The target was transketolase from Gammaproteobacteria.

Target sequence: MPRAQTFTIGKGNVLREGTDITLIANGIMVAEALEAARQLEQEGVSAAVIDMFTLKPIDRMLVKNYAEKTGRIVTCENHSIHNGLGSAVAEVLVETCPVPMRRVGVKERYGQVGTQDFLQKEYGLTAHDIVSAARELL

Starting minibinder sequence: DYPGKDFHVVIAEPDPKDPSKVVAKIFNPDKGKYDPPQTYNSIDDLIDALKAKFGLPDGDVKMAQNDNILRILISNKDSIIIIDIYQ

The predicted pose of the binder on its target:
């Protein structure tokens, strides 16, 4: 039988196991993180992917366990890197298991208009951007 | 390592031209990107279409809401469809 994760709505969910780095994503960035993990595997890097649907309260135990397991974390959000997923994860890490991390998300920029695909590229929110952030920690 | 359950990722939002409809796009792992968006007449029609497309006619449906996303999960023992509807 396949080792299926029971998907618990309202908690963090592990979509892909890995040992070298953990990608924590929500929303539209979940698919980008899965693609980034696939690309990292082609380079010999084993990446875990966590779908972190709920930020308040964040699944603190899942964050701690994967920080301990992989030692490196990239957060991936279609939101400002301030006061979002990356900030919530960083707050857990400083109290439990400090590890190097990078945040992929919207940096301080004033409003732009365009298709969703264009805005993801303009804001650095693609699988390529996640892979680049991961490489900085490896 | 890939998880032991097949999963499909879908992002959706209300159609800005007709809020009774939803516009959804499905992640295509072979291409590494979302397929072009399609419009569905309702959330229920989207669910039915996804059940048919991915072969989960009797899939269990669960829902959760955070501040701005309605999450719908459709699952059976082998597969899960994750639908995040932005509001």
């Amino acid at each position: 039988m396949p080792r299926a994760q029971t998907f618990t709505i309202g908690k963090g969910n592990v979509l892909r196991e890995g040992t070298d780095i953990t990608l924590i994503a929500n929303g539209i960035m979940v698919a980008e993180a899965l693609e980034a993990a696939r690309q990292l595997e082609q380079e010999g890097v084993s990446a875990a992917v966590i779908d972190m649907f709920t930020l308040k309260p964040i699944d603190r135990m899942l964050v701690k366990n994967y920080a301990e397991k992989t030692g490196r974390i990239v957060t991936c959000e279609n939101h400002s890197i301030h006061n979002g997923l990356g900030s919530a994860v960083a707050e857990v890490l400083v109290e439990t298991c400090p590890v190097p991390m990078r945040r992929v998300g919207v940096k301080e920029r004033y409003g732009q208009v365009g298709t969703q695909d264009f805005l993801q590229k303009e804001y650095g929110l693609t699988a390529h951007d996640i892979v680049s952030a991961a490489r900085e920690l490896l | 390592d890939y998880p032991g359950k097949d999963f499909h990722v879908v992002i959706a939002e209300p159609d800005p031209k007709d809020p009774s409809k939803v516009v959804a796009k499905i992640f295509n792992p072979d291409k590494g990107k979302y397929d072009p968006p399609q419009t569905y007449n309702s959330i229920d029609d989207l669910i039915d279409a996804l059940k048919a497309k991915f072969g989960l006619p009797d899939g269990d449906v669960k829902m959760a809401q955070n501040d701005n996303i309605l999450r719908i999960l459709i699952s059976n023992k082998d597969s899960i469809i994750i639908i995040d509807i932005y509001q």

All structures and binding outcomes here were predicted by computer, not measured in the lab.

## Candidate 1

Due to F7->I and M63->Q, the predicted interaction was greatly reinforced. On binder strand 1, isoleucine kept phenylalanine's hydrophobic contacts with target L15 and L34. On strand 5, methionine had only grazed target I9, whereas glutamine hydrogen-bonded to target R3 and paired its backbone with that of target Q5. The whole binder also shifted, so neither change could be credited alone. This candidate became the template, the design on which further changes were made.

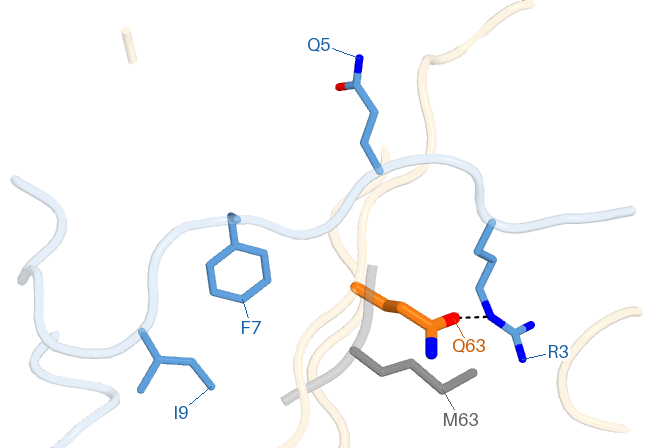
M63->Q beside target R3, Q5, F7 and I9, with the old side chain gray, the new one orange and target residues blue. Dashes in these pictures mark polar contacts in a single prediction; a bond that most other predictions lack is treated as absent in the text.

## Candidate 2

Against the template, the variant with P3->S, N66->Y and I69->T won on predicted affinity. Serine in the binder's opening loop formed a backbone hydrogen bond with target V14. Asparagine on strand 5 had reached only target F53, but the larger tyrosine lay against target F53 and T54 and hydrogen-bonded to the backbone of L55 and K56, a plausible contribution. Threonine kept isoleucine's contact with target F53. All three changes were carried forward.

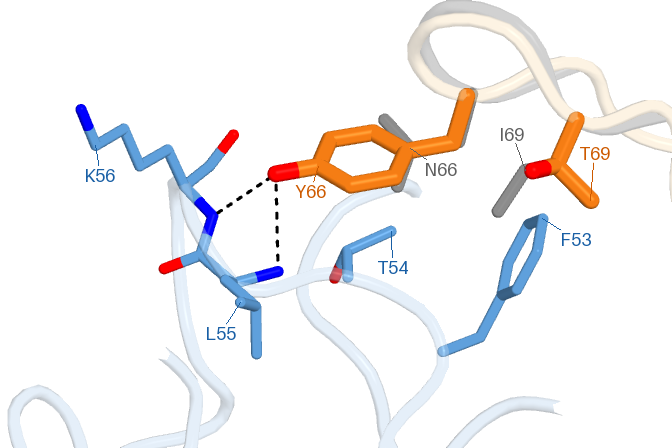
N66->Y and I69->T beside target F53, T54, L55 and K56.

## Candidate 3

The model said that I11->D, R71->N and D84->L greatly weakened the interface. Asparagine on binder strand 6 lost arginine's salt bridge to target D51, aspartate placed a charge against the hydrophobic target I28, and leucine settled against target G27. Either of the first two could have been costly. The template was kept.

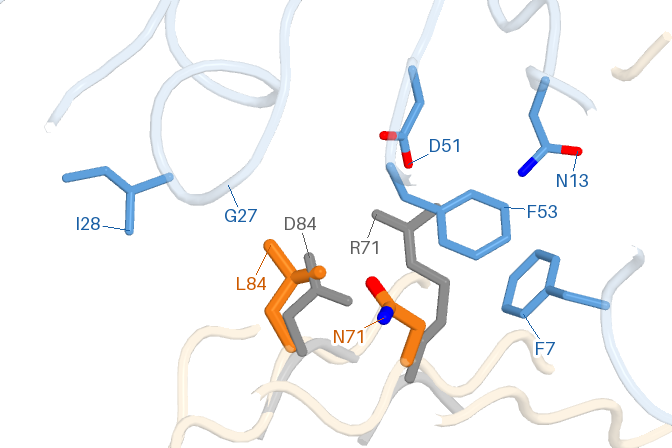
R71->N and D84->L beside target F7, N13, G27, I28, D51 and F53.

## Candidate 4

Our model estimated that K25->R left binding about the same. Arginine on binder strand 2 preserved lysine's hydrogen bond to target Q116 and added a salt bridge to target D117. Such pairs compete with water, which may explain the lack of benefit. The template retained lysine.

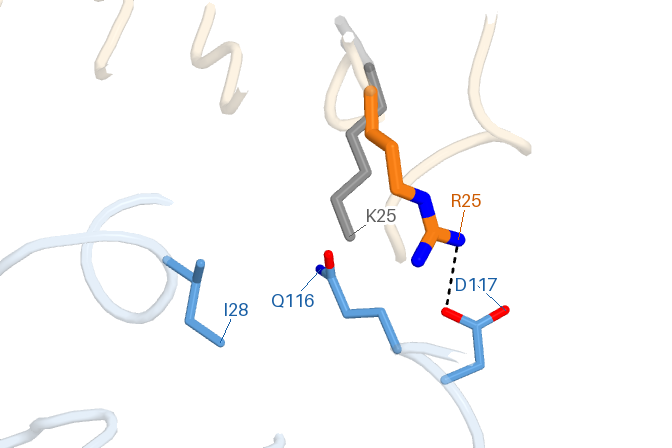
K25->R beside target I28, Q116 and D117.

## Candidate 5

When it came to D44->L, predicted binding stayed roughly where it was. Aspartate on binder helix 1 had formed a salt bridge with target R3, while leucine found no lasting partner. Binder Q63 also lost its hydrogen bond to that arginine, suggesting that these links were dispensable. The change was not adopted.

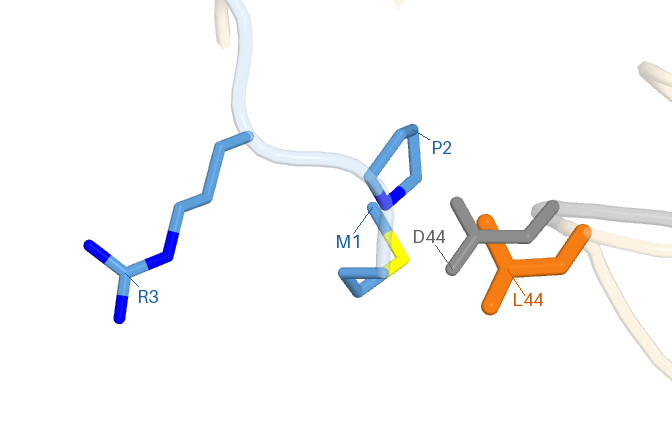
D44->L beside target M1, P2 and R3.

## Candidate 6

Due to G4->P, the modelled interaction was undermined. Neither residue made steady contact from this loop position, but nearby binder Y2 lost its hold on target N13, V14 and L15. Proline restricts the backbone far more than glycine and may have kept the loop from lying along the target. Glycine stayed.

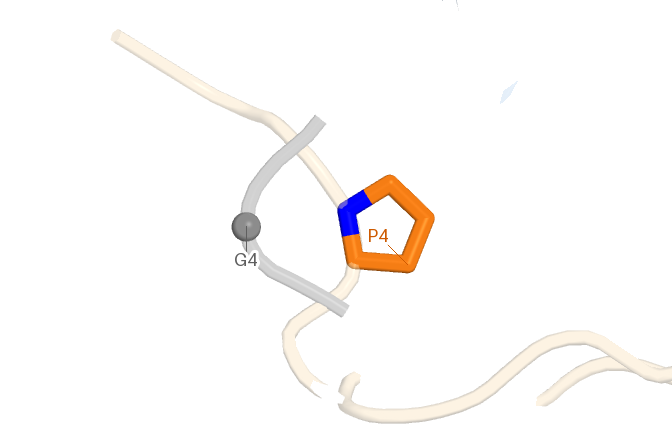
G4->P, with no target residue near enough to be drawn.

## Candidate 7

Against the template, the R71->K variant roughly tied on predicted affinity. Like arginine, lysine rested against target F7 and F53 and formed a salt bridge with target D51. A long side chain with a positive tip appeared to be enough. The template kept arginine.

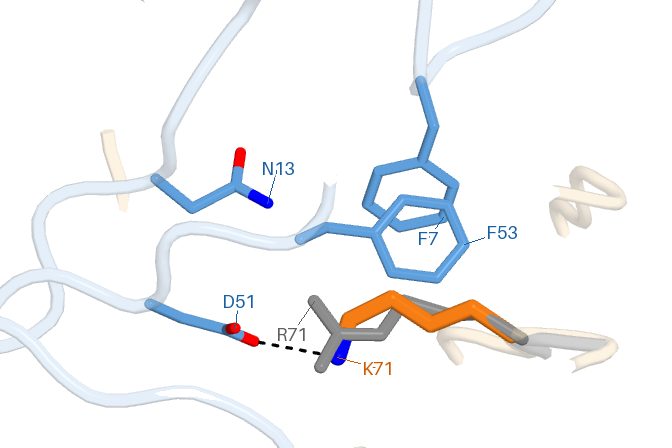
R71->K beside target F7, N13, D51 and F53.

## Candidate 8

The model said that I7->L, K25->F and D44->G left the interface much weaker. Leucine still touched target L15 and L34, but phenylalanine lost the hydrogen bond to target Q116, and glycine lost the salt bridge to target R3. Binder V61 and Q63 also let go of that arginine. Candidate 5 had tolerated similar losses, so leucine's shape, phenylalanine's bulk or glycine's tendency to loosen helices may have mattered more. None was kept.

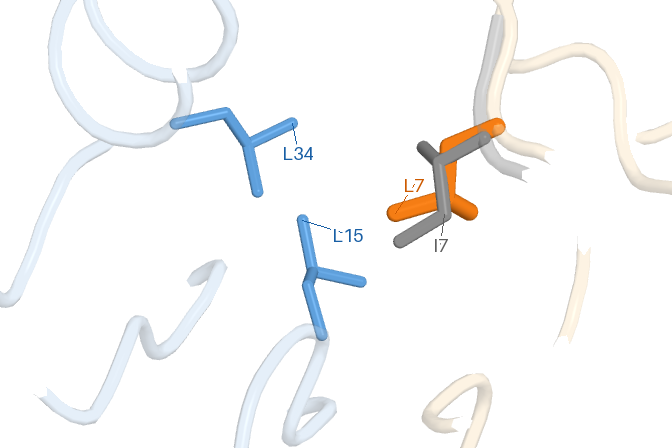
I7->L beside target L15 and L34.

## Candidate 9

Our model estimated that S3->P, Q63->M and Y66->N, all returns to starting residues, sharply diminished binding. The binder's opening loop lost its backbone pairing with target V14, methionine gave up glutamine's contacts with target R3, and asparagine held target F53 without reaching T54, L55 or K56. This supported the template's residues as a group, and they remained.

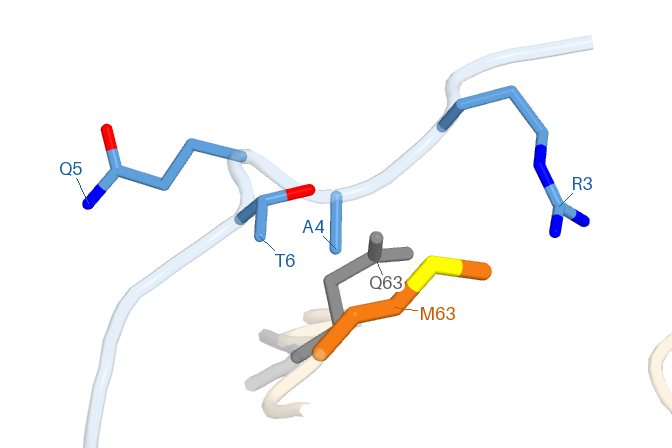
Q63->M beside target R3, A4, Q5 and T6.

## Candidate 10

When it came to I7->L and K62->Y, predicted binding got much worse. Leucine still met target L15 and L34, and tyrosine on strand 5 met target T6 as lysine had. Binder Q63 lost its backbone bond to target T6, and binder V61 left target R3, but the contacts hardly explained so large a drop. Leucine, shared with candidate 8, was a suspect, though it was not isolated. The template stood.

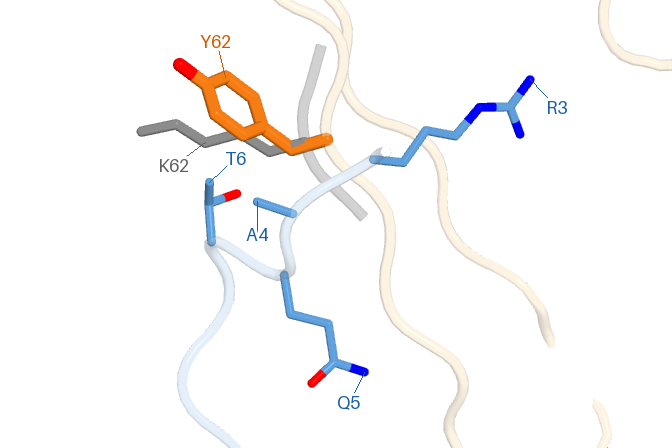
K62->Y beside target R3, A4, Q5 and T6.

## Candidate 11

Due to V61->T, A64->K and Y86->F, the predicted interaction suffered. On binder strand 5, threonine lost valine's contact with target R3, while lysine stayed against target F7 as alanine had. Position 86 only brushed target G27 and I28 with either ring. Binder D44 and Q63 also disengaged from target R3, perhaps because the altered strand suited the target's N-terminal segment less well. The changes were dropped.

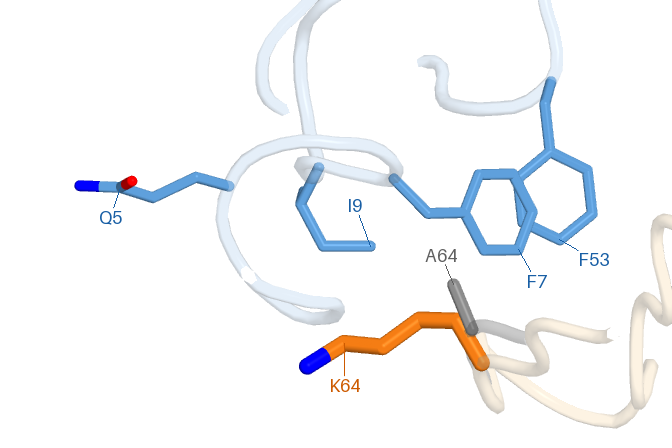
A64->K beside target Q5, F7, I9 and F53.

## Candidate 12

Against the template, the variant with K25->E and V61->A lost on predicted affinity. Glutamate touched target Q116 without lysine's hydrogen bond and may have been repelled by target D117. The smaller alanine no longer reached target R3, and binder Q63 lost its backbone bond with target T6. Either change could have been responsible, and neither was retained.

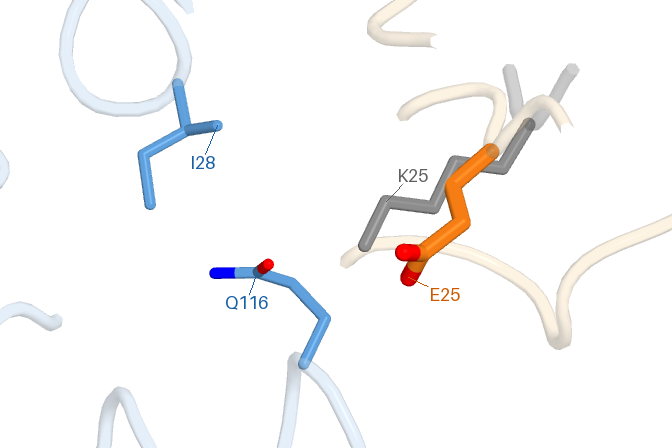
K25->E beside target I28 and Q116.

## Candidate 13

The model said that D1->N strengthened the interface. Aspartate at the binder's N-terminus had touched target N13 and V14, hydrogen-bonding to the latter's backbone. Asparagine stayed against target V14 and hydrogen-bonded to target E17, whose backbone also gained a bond from binder S3. Replacing a negative charge with a neutral hydrogen-bond donor probably eased the approach to that glutamate. This candidate became the template.

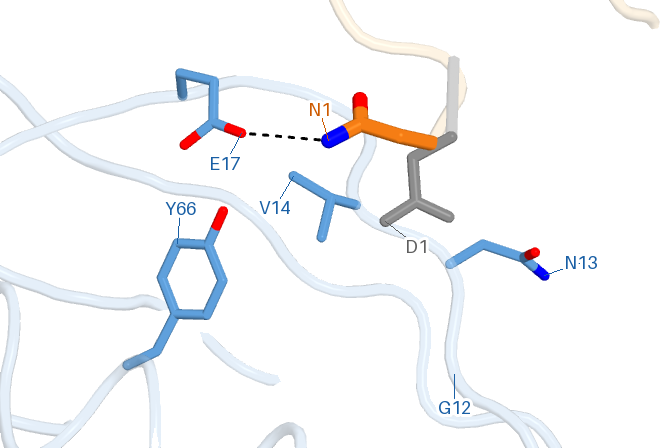
D1->N beside target G12, N13, V14, E17 and Y66.

## Candidate 14

Our model estimated that D44->W and R71->F diminished binding. Tryptophan leaned on target R3, and phenylalanine on target F7, D51 and F53, but neither could preserve its predecessor's salt bridge. Since position 44 had tolerated leucine, leaving target D51 without a positive partner seemed the likelier cause, though tryptophan's bulk could not be excluded. The template was unchanged.

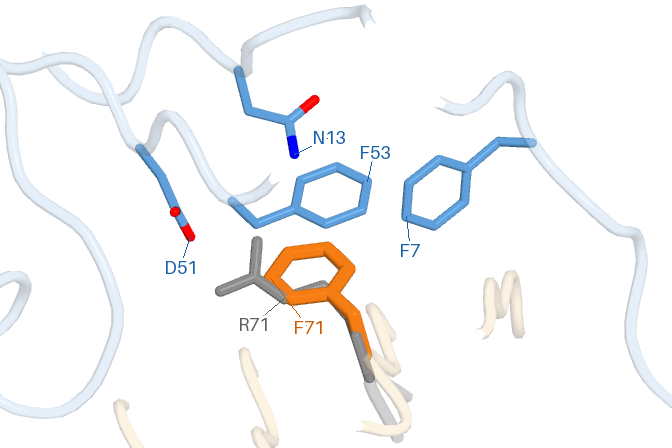
R71->F beside target F7, N13, D51 and F53.

## Candidate 15

When it came to Y34->A, T69->R and I82->Y, predicted binding fell steeply. Alanine on binder strand 3 removed a ring that had covered target I28 and hydrogen-bonded to its backbone. Arginine added a bond to the backbone of target F53, and tyrosine on strand 7 kept contact with target L15 while reaching N13 and D51. Binder K25 lost its bond to target Q116. The losses, or crowding by the larger residues, apparently outweighed the gains, and the candidate was set aside.

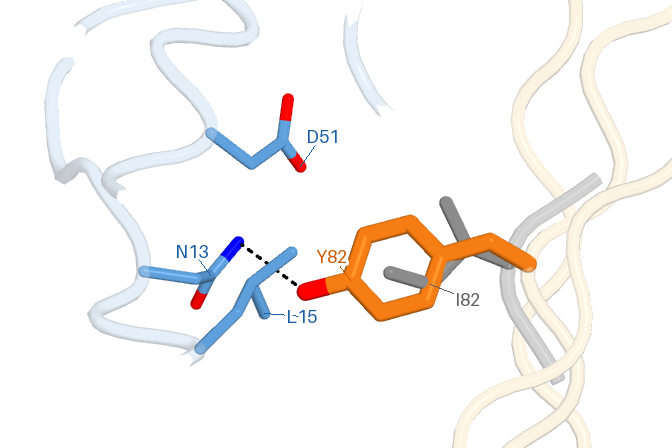
I82->Y beside target N13, L15 and D51.

## Candidate 16

Due to F27->V, the modelled interaction was severely undermined. Phenylalanine on binder strand 2 had spanned A31 and E35 of a target helix, whereas valine reached only A31. Binder Y34 also lost its hold on target I28, suggesting that the large ring both covered the helix and supported its neighbor. Phenylalanine was retained.

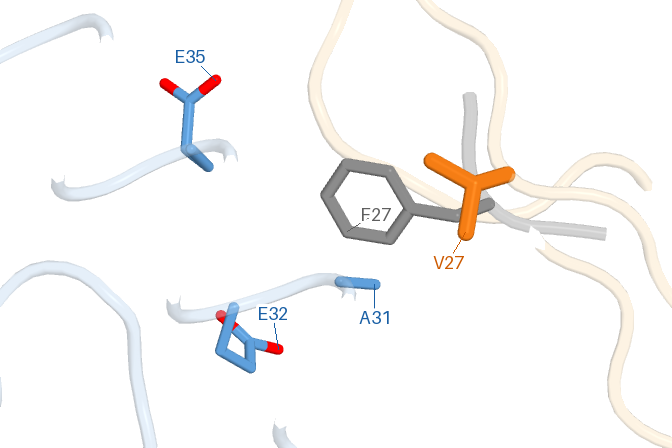
F27->V beside target A31, E32 and E35.

## Candidate 17

Against the template, the G32->A variant came out about even on predicted affinity. The added methyl group on binder strand 3 turned a glancing contact with target E35 into a fuller one, probably burying too little surface to matter. It was not carried forward.

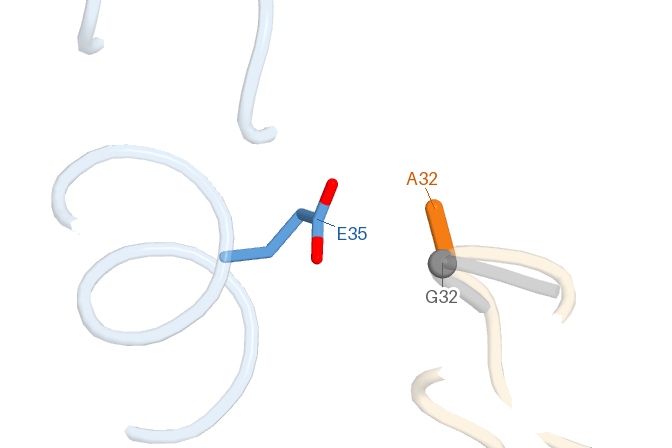
G32->A beside target E35.

## What the predictions favored

Candidate 13 was the best design overall, with a confidently modelled interface and far better predicted binding than the start. It carried D1->N, P3->S, F7->I, M63->Q, N66->Y and I69->T.

Its sequence: NYSGKDIHVVIAEPDPKDPSKVVAKIFNPDKGKYDPPQTYNSIDDLIDALKAKFGLPDGDVKQAQYDNTLRILISNKDSIIIIDIYQ

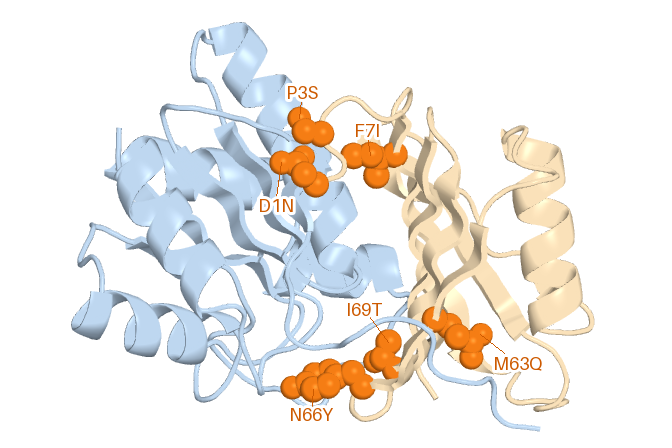
The final complex, with the target pale blue, the binder pale orange and side chains that differ from the start as orange spheres.

The predictions favored hydrophobic cover for the target's helix and nearby strand: binder I7 against target L15 and L34, and aromatic binder F27 and Y34 over target A31 and I28. Around target F53, they favored a far-reaching tyrosine at binder position 66 and either arginine or lysine at 71 to pair with target D51. They also favored backbone pairing, by binder Q63 with the target's N-terminal segment and by the binder's opening loop with target V14, along with a neutral amide at position 1 facing target E17. Single changes supported the preferences at binder positions 1, 4 and 27, and the equivalence of the two positive residues at 71; the rest were inferred from combinations.

The predictions argued against proline at binder position 4 and shrinking position 27. Less directly, they argued against leucine at 7, acidic residues at 11 or 25, alanine at 34 and an uncharged residue at 71.